# Designing a Minibinder Against an Archaeal Penicillinase Repressor

The surface this binder covers is a mixed one. Part of it is the edge of a strand, where glutamates alternate with apolar side chains. Beside it run helices that carry more glutamates, several lysines and a greasy patch of leucine, isoleucine, alanine and phenylalanine. A binder here has to deal with both charge and oil.

The target is a penicillinase repressor from Archaea, and the sequence shown may be one domain of it. The binder is a single chain of 64 residues. All structures and outcomes below come from computer models, not measurements, so real experiments could show different effects on binding.

Target sequence: MGMPFSFRVKMGQQEIEISGTREEVIKTIEELPSLVASISKAFESTKNREIAFTYPSVSPSSSCSEAVLKLLETDWGRQARTLTELGEALKTNAVHYPSTTLSGVLSWLLRKNKIKRWKTDRGYVYVLAGGKA

Starting binder sequence: NPPPSEYPLFEVEFPLIEKDGRLAPGVRIRIRFRRPNERRAELFVEDFLAADPALAKRLRRVPQ

Folding the sequences together gives this model.
Amino acid sequence: MGMPFSFRVKMGQQEIEISGTREEVIKTIEELPSLVASISKAFESTKNREIAFTYPSVSPSSSCSEAVLKLLETDWGRQARTLTELGEALKTNAVHYPSTTLSGVLSWLLRKNKIKRWKTDRGYVYVLAGGKA
Amino acid sequence: NPPPSEYPLFEVEFPLIEKDGRLAPGVRIRIRFRRPNERRAELFVEDFLAADPALAKRLRRVPQ
């Protein structure tokens, strides 16, 4: 076989090591841009999937208020969620809404008695009004 | 939530398969990465293999 040889590249928290004979490793390095691209894409895809696993999945909605109500109807939403948690759950499920938009929607839903809130050490938390467990 | 640097380290190793599908002697690609748990590490590997199916066909995952 030839002399042992290894090539190592560090990409933030990931590391690629290619080992083998010198000639085979050098040939494999020509594919390194493709390897790096695949690892980078997988890192971003897995990060998005980790967010989705943490937050409930709900069907697409025509409005921010509809999306908020759908999230609060899930088992996840029965645990009284903050504006920040609702914002992150929305990002996982659809389009990004600015926090001012989400805050305005929550205020409107409160005025319509569709949701309730109370203050905690984490800030205000929100649940459906009159919902049965 | 612990920072990513505190997550467990996972390692997967792939021998490079030549274009005829036989195992390529002497070349191995080893990827070391951190994820919160084994389930999340498997999702990373799945996404890596899905990102470039032509490259994935030339790799064979070695059991840990």
């Amino acid at each position: 076989m030839g002399m042992p040889f290894s090539f190592r590249v560090k990409m933030g928290q990931q590391e690629i090591e290619i080992s083998g004979t010198r000639e085979e490793v050098i040939k494999t390095i020509e594919e390194l841009p493709s390897l790096v691209a695949s690892i980078s894409k997988a890192f971003e895809s897995t990060k998005n999937r980790e967010i989705a696993f943490t937050y409930p999945s709900v069907s697409p909605s025509s409005s921010c208020s509809e999306a908020v109500l759908k999230l609060l109807e899930t088992d996840w939403g029965r645990q009284a969620r903050t504006l920040t948690e609702l914002g992150e759950a929305l990002k996982t499920n659809a389009v990004h809404y600015p926090s001012t938009t989400l805050s305005g929607v929550l205020s409107w839903l409160l005025r319509k008695n569709k949701i309730k809130r109370w203050k905690t050490d984490r800030g205000y938390v929100y649940v459906l009004a009159g919902g049965k467990a | 939530n612990p920072p990513p640097s505190e997550y467990p380290l996972f390692e997967v190793e792939f021998p490079l398969i030549e274009k005829d599908g036989r195992l390529a002697p002497g070349v191995r690609i080893r990827i070391r990465f951190r994820r919160p748990n084994e389930r999340r590490a498997e999702l990373f590997v799945e996404d890596f293999l899905a990102a470039d199916p032509a490259l994935a066909k030339r790799l064979r995952r070695v059991p840990q």

In the target, Glu15 and Glu17 lie on the strand, Glu24 and Glu31 on a helix, and Leu35, Ile39, Ala42 and Phe43 in the greasy patch. The starting design has no pose that the model trusts. Each round changes the parent sequence, meaning the best design so far.

## 1. Arg40 to Trp, Ala51 to Gly

Q: Both mutations fall in the binder's first helix. Does a large aromatic at 40, with a glycine at 51, help?

A: The pair is computed to be unfavorable, and the parent sequence stays. Neither version has a trustworthy pose, so contacts cannot explain the result. One plausible factor is glycine, which tends to loosen helices.

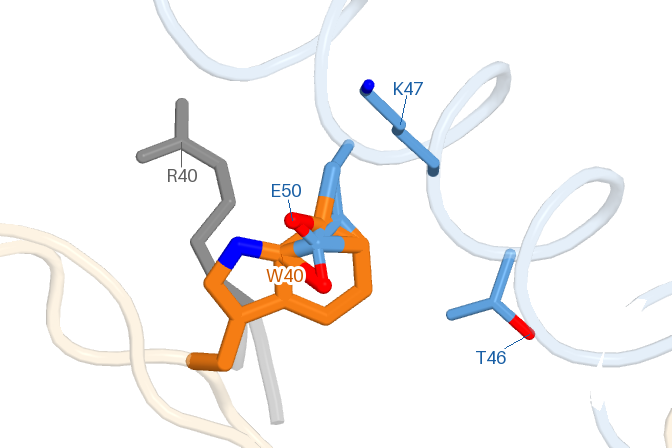
Close-up of Arg40 to Trp, old side chain gray, new one orange and target residues Thr46, Lys47 and Glu50 blue. Throughout, dashed lines are the polar contacts of just the one model drawn; the text counts only contacts that most of the models share.

## 2. Arg39 to Gln, Leu55 to Ser

Q: What if the first helix gives up a charge at 39 and the second helix gives up a greasy side chain at 55?

A: This double mutant underperforms the parent sequence in silico and is dropped. Again no reliable pose exists on either side of the comparison. The losses of positive charge and of apolar surface are both candidate causes, and nothing separates them.

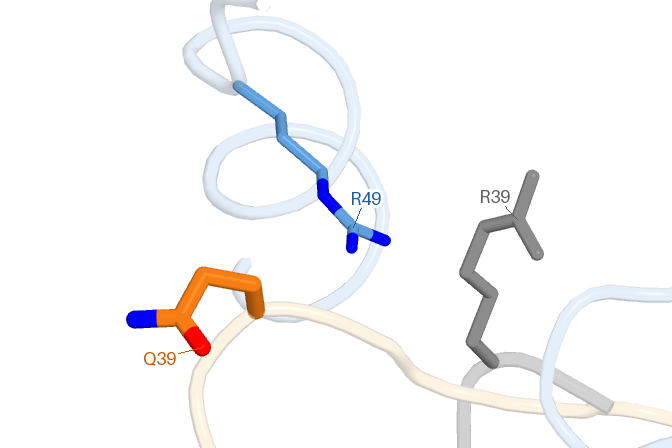
Close-up of Arg39 to Gln, with target residue Arg49 drawn.

## 3. Phe33 to Leu, Asp52 to Glu

Q: Two loop residues change conservatively: an aromatic becomes aliphatic, and an acid gains one carbon. Is that tolerated?

A: Not according to the model, which computes the pair to be unfavorable; the parent sequence is kept. With no dependable pose before or after, the cause stays open, though leucine does lack the flat ring of phenylalanine.

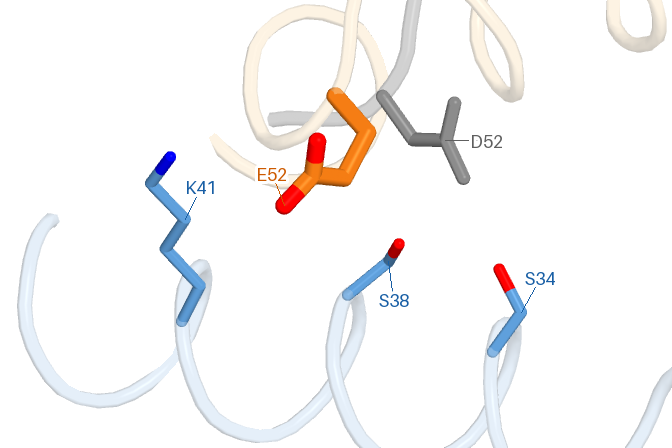
Close-up of Asp52 to Glu, with target residues Ser34, Ser38 and Lys41 drawn.

## 4. Gly26 to Thr

Q: Here a single mutation puts a branched, polar side chain on the binder's second strand. What does it do alone?

A: It is computed to be neutral, about level with the parent sequence, and is not carried forward. The variant does gain a modelled pose, in which Thr26 hydrogen-bonds to the target's Glu24. One such bond at a charged, water-exposed side chain may add little.

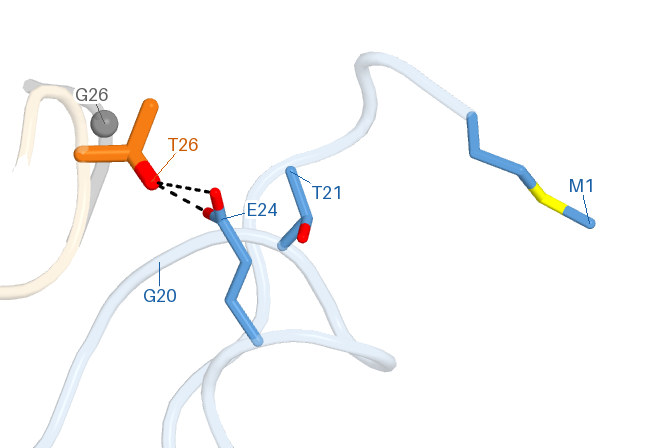
Close-up of Gly26 to Thr, with target residues Met1, Gly20, Thr21 and Glu24 drawn.

## 5. Tyr7 to Trp, Arg40 to Ile

Q: Position 40 changes again, this time to a compact aliphatic, while Tyr7 in the N-terminal loop becomes a larger aromatic. How does the pair fare?

A: It outperforms the parent sequence in silico, and both mutations are carried forward. A confident pose now appears, with Trp7 against the target's Glu50 and Ile40 against Glu50 and Phe53. Ile40 probably benefits from an apolar neighbor in Phe53, but the two changes are not tested apart.

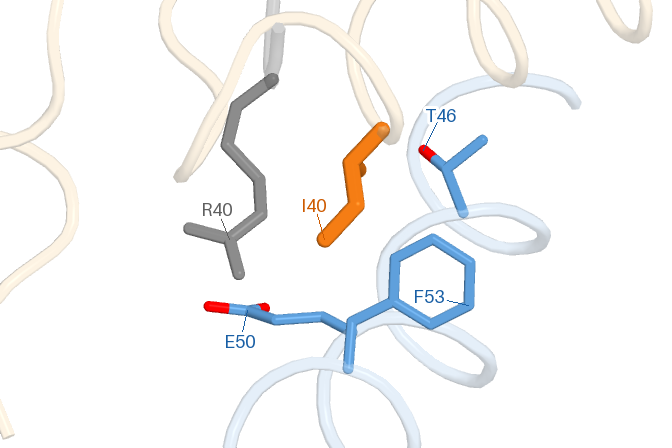
Close-up of Arg40 to Ile, with target residues Thr46, Glu50 and Phe53 drawn.

## 6. Arg28 to Glu, Ala51 to Phe, Asp52 to Glu, Arg58 to Met

Q: Four mutations span the second strand, the end of the first helix, the next loop and the second helix. Two of them remove arginines. Can the interface absorb this?

A: The set is computed to be strongly unfavorable, and the parent sequence stands. Before the change, Arg58 forms a salt bridge with the target's Glu31, Ala51 nestles against Ser38 and Lys41, Asp52 hydrogen-bonds to Ser34, and the backbone of Arg28 pairs with that of Ser19. Afterwards the model has no reliable pose. Methionine cannot replace the charge of Arg58, which may be part of the problem.

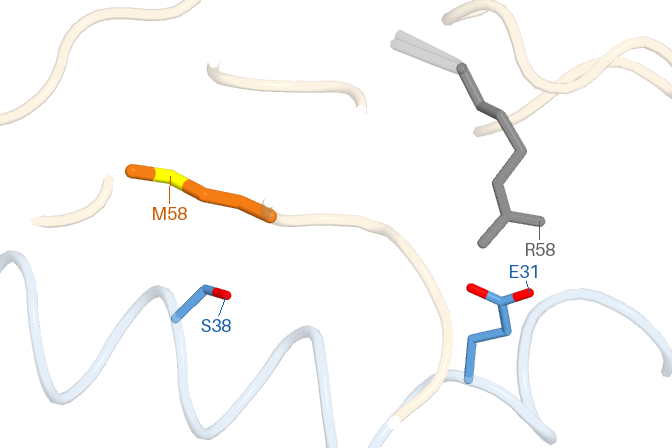
Close-up of Arg58 to Met, the variant laid onto the earlier design's pose, with target residues Glu31 and Ser38 drawn.

## 7. Pro15 to Ala, Gly26 to Thr, Ile31 to Leu, Arg32 to Pro

Q: Thr26 returns, now with three other strand mutations, one of which trades an arginine for a proline. Does the company matter?

A: The combination greatly outperforms the parent sequence in silico, and all four mutations are carried forward. The pose shifts. Arg32 had salt bridges with the target's Glu15 and Glu17 but sat close to the like-charged Arg8; Pro32 instead lies against Gln13 and Phe43. Leu31 keeps Ile39 and adds Gln14 and Phe43, while the backbone of Thr26 bonds with that of Ser19. Position 15 has no steady contact either way.

Elsewhere, Arg22 gains a salt bridge with Glu24, and Trp7 loses Glu50. More apolar contact with Phe43 is a likely contributor, though no single mutation can be credited.

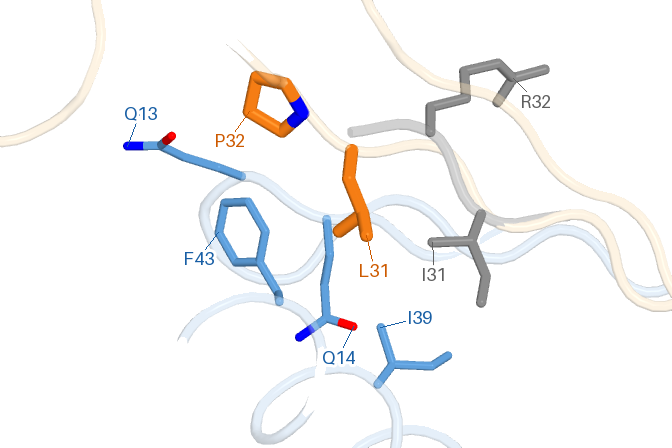
Close-up of Arg32 to Pro and Ile31 to Leu, the old binder laid onto the new pose, with target residues Gln13, Gln14, Ile39 and Phe43 drawn.

## 8. Arg30 to Ala, Phe44 to Glu

Q: One mutation strips a charge from the second strand, and the other adds a charge to the first helix. What follows?

A: A large loss: the pair is computed to be highly unfavorable, and the parent sequence remains. Arg30 had salt bridges with the target's Glu15 and Glu17, despite having Arg8 nearby. Phe44 sat among Ile39, Ala42, Phe43 and Thr46, with its backbone hydrogen-bonded to Thr46. No trusted pose survives. A charged glutamate is a poor match for that largely apolar patch, but Ala30 may share the blame.

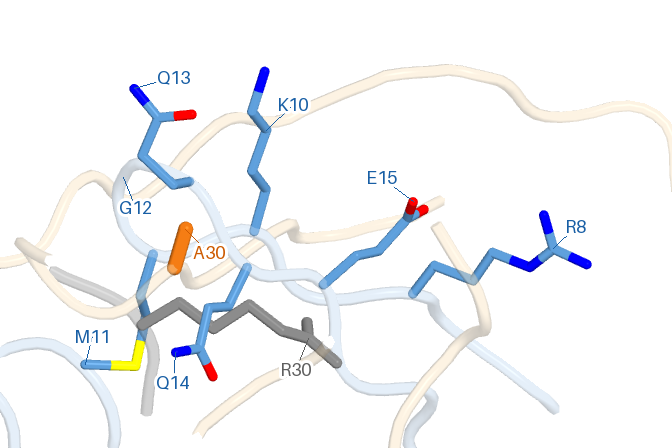
Close-up of Arg30 to Ala, with target residues including Arg8, Gln13, Gln14 and Glu15 drawn.

## 9. Arg22 to Lys, Phe44 to Tyr

Q: These are gentler swaps: a loop arginine keeps its charge as lysine, and Phe44 keeps its ring but gains a hydroxyl. Are they safe?

A: They strongly underperform in silico, and neither is kept. The parent's Arg22 salt bridge with the target's Glu24 and the Phe44 packing can no longer be seen in a reliable pose. The added hydroxyl may sit badly among apolar neighbors; the lysine swap is not ruled out as a cause.

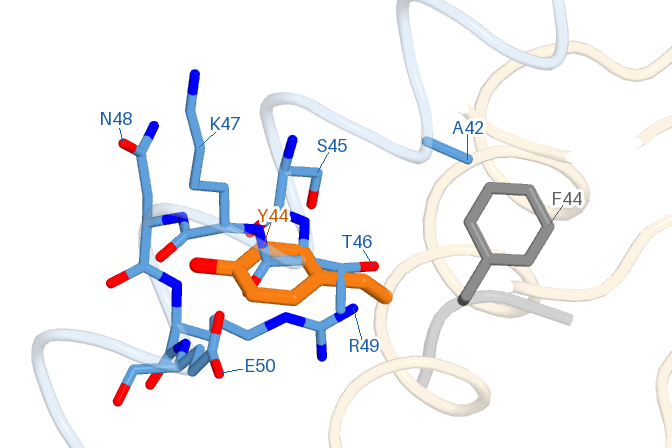
Close-up of Phe44 to Tyr, the variant laid onto the earlier design's pose, with target residues including Ala42, Thr46, Arg49 and Glu50 drawn.

## 10. Arg30 to Asn, Leu43 to Val

Q: Phe44 is left alone this time. Arg30 becomes a neutral polar residue, and Leu43 in the first helix becomes shorter. Does the design hold?

A: No, the prediction is far less favorable than for the parent sequence, which stays in place. Arg30 had paired with Glu15 and Glu17 on the target, and Leu43 had rested on Arg49. Asparagine carries no charge to answer those glutamates, a reasonable partial explanation for the lost pose.

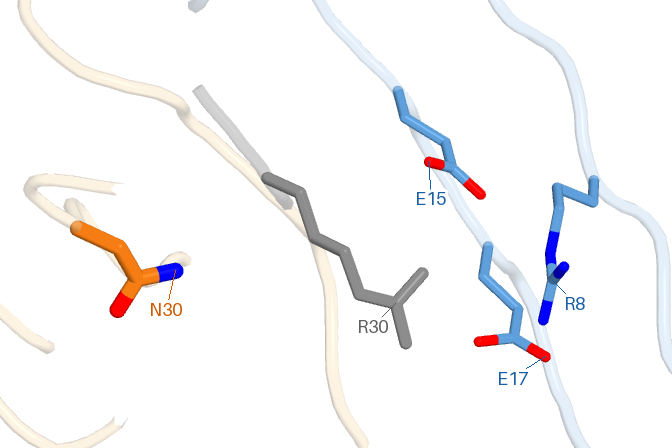
Close-up of Arg30 to Asn, the variant laid onto the earlier design's pose, with target residues Arg8, Glu15 and Glu17 drawn.

## 11. Asn1 to Trp, Arg30 to Glu, Phe44 to Trp, Asp47 to Tyr

Q: Three aromatics enter, at the N-terminus and in the first helix, and Arg30 reverses its charge. Can extra aromatic surface pay for that?

A: The model says it cannot: the set is computed to be very unfavorable and is discarded. Asn1 had no steady contact, but Asp47 had a salt bridge with the target's Arg49 and a hydrogen bond to Ser45. Glu30 would face Glu15 and Glu17 with like charge, so repulsion is a sensible suspect among four changes.

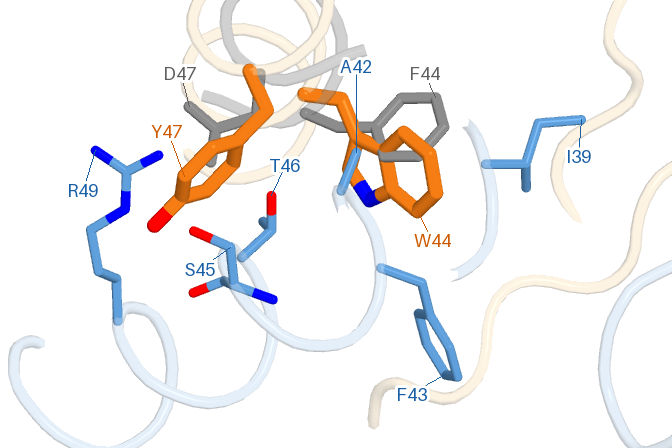
Close-up of Phe44 to Trp and Asp47 to Tyr, the variant laid onto the earlier design's pose, with target residues including Ile39, Phe43, Ser45 and Arg49 drawn.

## 12. Arg22 to Leu, Val27 to Ala, Phe44 to Met, Arg58 to Ala

Q: Two arginines become apolar, a strand valine shrinks, and Phe44 becomes a flexible, ringless side chain. What is the verdict?

A: It falls far below the parent sequence in silico, so nothing changes hands. Arg22 and Arg58 had salt bridges with the target's Glu24 and Glu31, while Val27 made only slight contact. The pose is lost once more. Alanine at 58 leaves Glu31 without its charged partner, one probable cost among several.

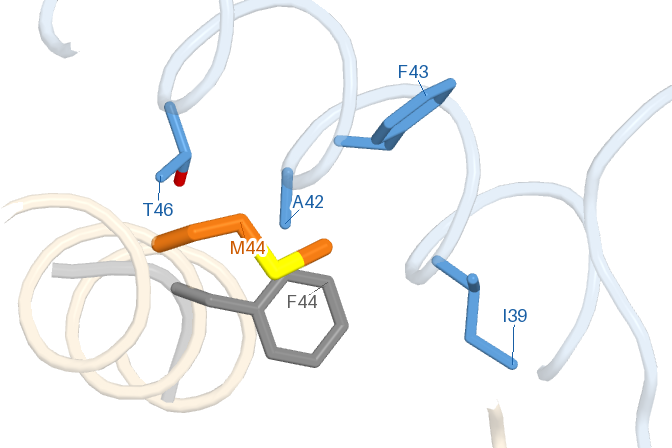
Close-up of Phe44 to Met, the variant laid onto the earlier design's pose, with target residues Ile39, Ala42, Phe43 and Thr46 drawn.

## 13. Leu16 to Met, Phe44 to Met

Q: Met44 comes back with only one companion, a methionine on the first strand. Is the smaller set milder?

A: It is still computed to be strongly unfavorable, and the parent sequence is retained. Leu16 had touched the target's Thr28, a small contact beside the four-residue packing of Phe44. Losing the aromatic ring at 44 may matter more, but that is inference, since both positions change.

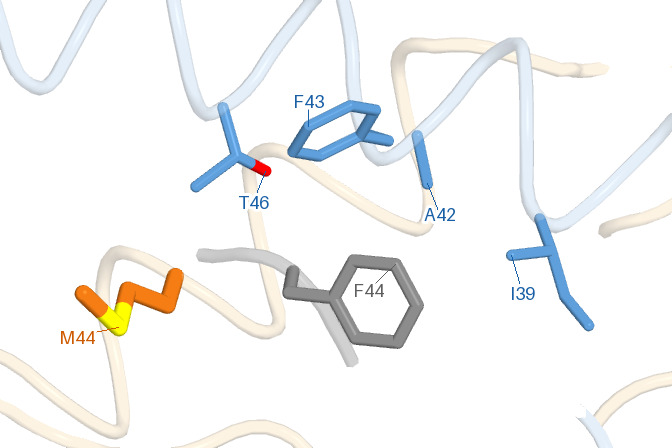
Close-up of Phe44 to Met, the variant laid onto the earlier design's pose, with target residues Ile39, Ala42, Phe43 and Thr46 drawn.

## 14. Thr26 to Ala, Phe44 to Ile, Phe48 to Leu, Asp52 to Phe

Q: Two phenylalanines in the first helix become aliphatic, the strand threonine shrinks, and a loop acid becomes aromatic. Is greasiness alone enough?

A: Apparently not, as this set markedly underperforms in silico and is set aside. Phe48 had packed against the target's Ser38 and Ile39, near the patch held by Phe44. Isoleucine and leucine are apolar but have no ring, so they may fill the space less well. Four simultaneous changes leave this uncertain.

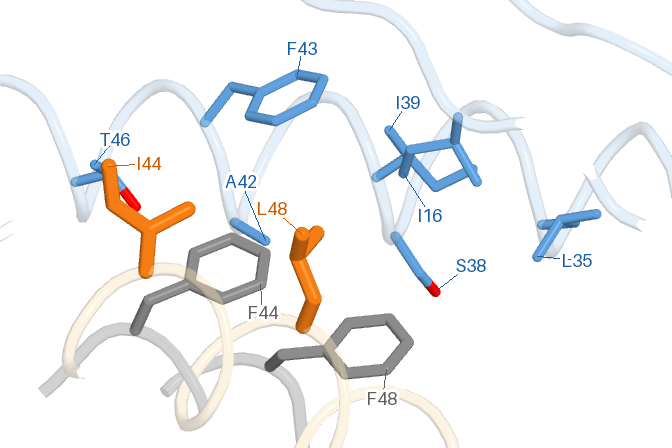
Close-up of Phe44 to Ile and Phe48 to Leu, with target residues including Leu35, Ile39, Ala42 and Phe43 drawn.

## 15. Pro2 to Leu, Phe33 to Leu, Pro36 to Asp, Phe44 to Ser

Q: Three loop residues change along with Phe44, which becomes small and polar. How much is lost?

A: A great deal, by prediction, and the parent sequence goes on unchanged. Phe33 had packed on the target's Phe43, Thr46 and Lys47; Pro2 and Pro36 had made only faint contacts. Serine is too small and polar to replace the packing of Phe44, and that probably contributes to the missing pose.

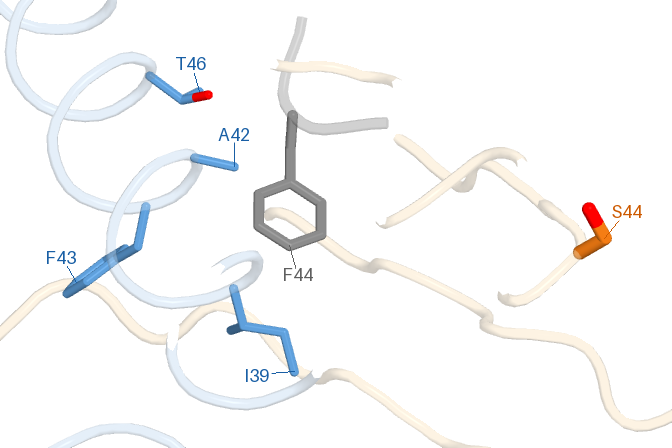
Close-up of Phe44 to Ser, the variant laid onto the earlier design's pose, with target residues Ile39, Ala42, Phe43 and Thr46 drawn.

## 16. Glu18 to Tyr

Q: A lone mutation replaces a loop acid with a large aromatic that can also hydrogen-bond. What does it bring?

A: It is computed to be favorable and becomes part of the parent sequence. Glu18 had no steady contact. The side chain of Tyr18 lies against the target's Lys27 and hydrogen-bonds to Thr28, Glu31 and the backbone of Lys27 and Thr28. Nearby, Leu23 gains contact with Glu23 and Glu24, while Arg22 loses its salt bridge with Glu24. Removing an acid from a glutamate-rich neighborhood may help too.

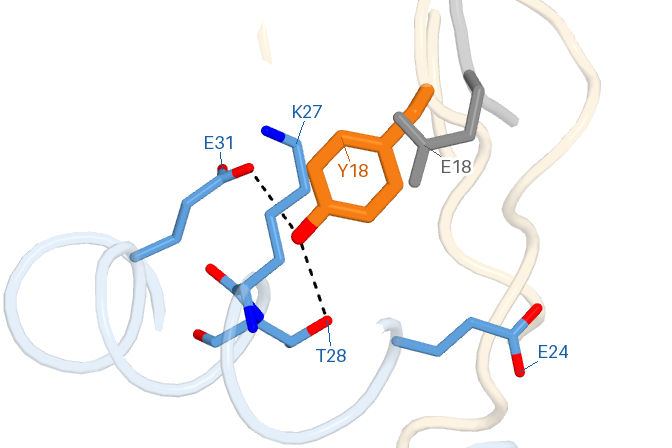
Close-up of Glu18 to Tyr, with target residues Glu24, Lys27, Thr28 and Glu31 drawn.

## 17. Tyr18 to Gly, Arg22 to Ser, Pro25 to Asn, Thr26 to Pro

Q: Position 18 changes again, now to no side chain at all, with three more mutations close by. Does the region adapt?

A: Only in part: the set is computed to be unfavorable, and the parent sequence holds. Gly18 makes no steady contact, so every bond from Tyr18 goes. Asn25 still touches the target's Glu24 and adds a hydrogen bond to Thr28, and the backbone bond between position 26 and Ser19 survives. Arg28, however, loses its salt bridge with Glu17. The missing tyrosine is a likely cost, though not an isolated one.

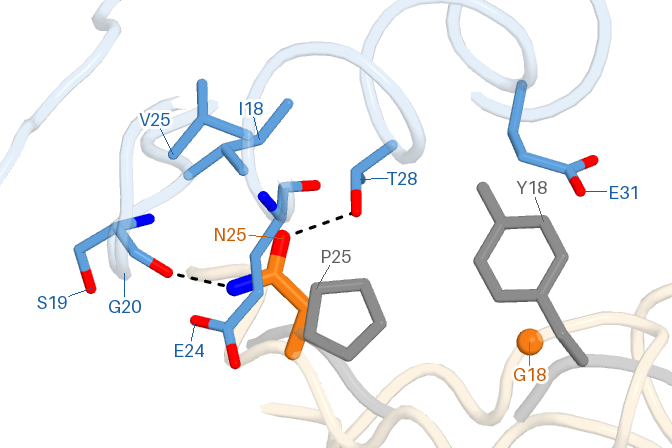
Close-up of Pro25 to Asn and Tyr18 to Gly, with target residues including Ser19, Glu24, Thr28 and Glu31 drawn.

## 18. Leu16 to Asp, Phe33 to Tyr, Leu43 to Val, Arg58 to Leu

Q: An acid enters the first strand, Phe33 gains a hydroxyl, Leu43 shortens, and Arg58 becomes apolar. What is the outcome?

A: The set is computed to be far worse than the parent sequence and is rejected. Phe33 had packed on the target's Phe43, Thr46, Lys47 and Glu50, Leu43 on Arg49 and Phe53, and Arg58 had its salt bridge with Glu31. No dependable pose remains. Leucine cannot pair with Glu31, and Asp16 adds negative charge near it; either could contribute.

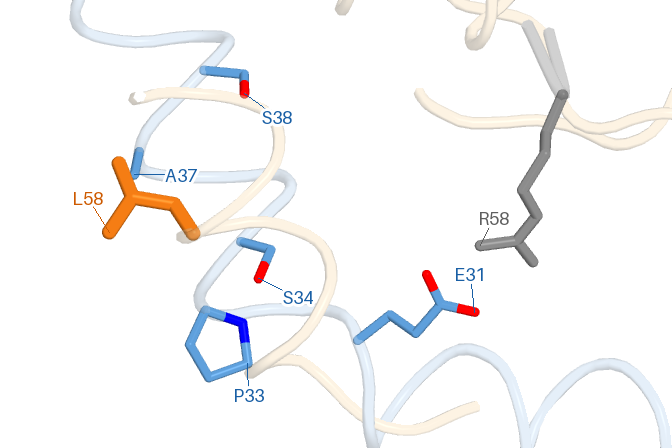
Close-up of Arg58 to Leu, the variant laid onto the earlier design's pose, with target residues including Glu31, Ser34 and Ser38 drawn.

## The best design

The best sequence overall is the one set in round 16. It carries Trp7, Ala15, Tyr18, Thr26, Leu31, Pro32 and Ile40, and is predicted to be far better than the start.

Final binder sequence: NPPPSEWPLFEVEFALIYKDGRLAPTVRIRLPFRRPNERIAELFVEDFLAADPALAKRLRRVPQ

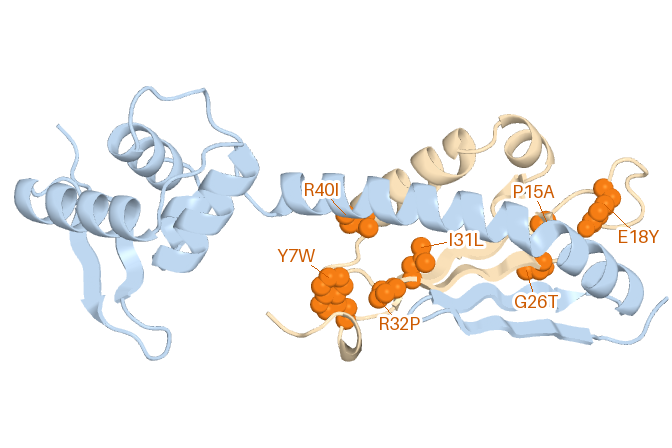
The whole final complex, target pale blue and binder pale orange, with side chains that differ from the start as orange spheres.

## What this target wants from a binder

Q: Which positions carry the interface, and what does each need?

A: The predictions favor matching each part of the surface in kind. Against the glutamates, they favor arginine: Arg30 facing Glu15 and Glu17, Arg28 facing Glu17, and Arg58 facing Glu31. Every replacement tried at 30 and 58 comes with a large predicted loss, though always alongside other mutations. Arg22 looks less essential, since its salt bridge disappears in the favorable round 16.

Against the greasy patch, the predictions favor phenylalanine at 33, 44 and 48, leucine at 31 and 43, and proline at 32. Six different replacements at 44 all accompany large losses, but none is tested alone. At 40, isoleucine appears in a favorable pair and tryptophan in an unfavorable one.

Tyr18 has the clearest support, because it improves the prediction by itself. Thr26 is neutral alone and belongs to a strongly favorable set, where its backbone, not its side chain, makes the listed bond.

Q: What is best avoided?

A: The predictions count against putting acids near the target's glutamates, removing the arginines that pair with them, and placing polar or ringless side chains at 44. These cautions rest largely on combined mutations, so single changes at 30, 44 and 58 would be the most informative next tests.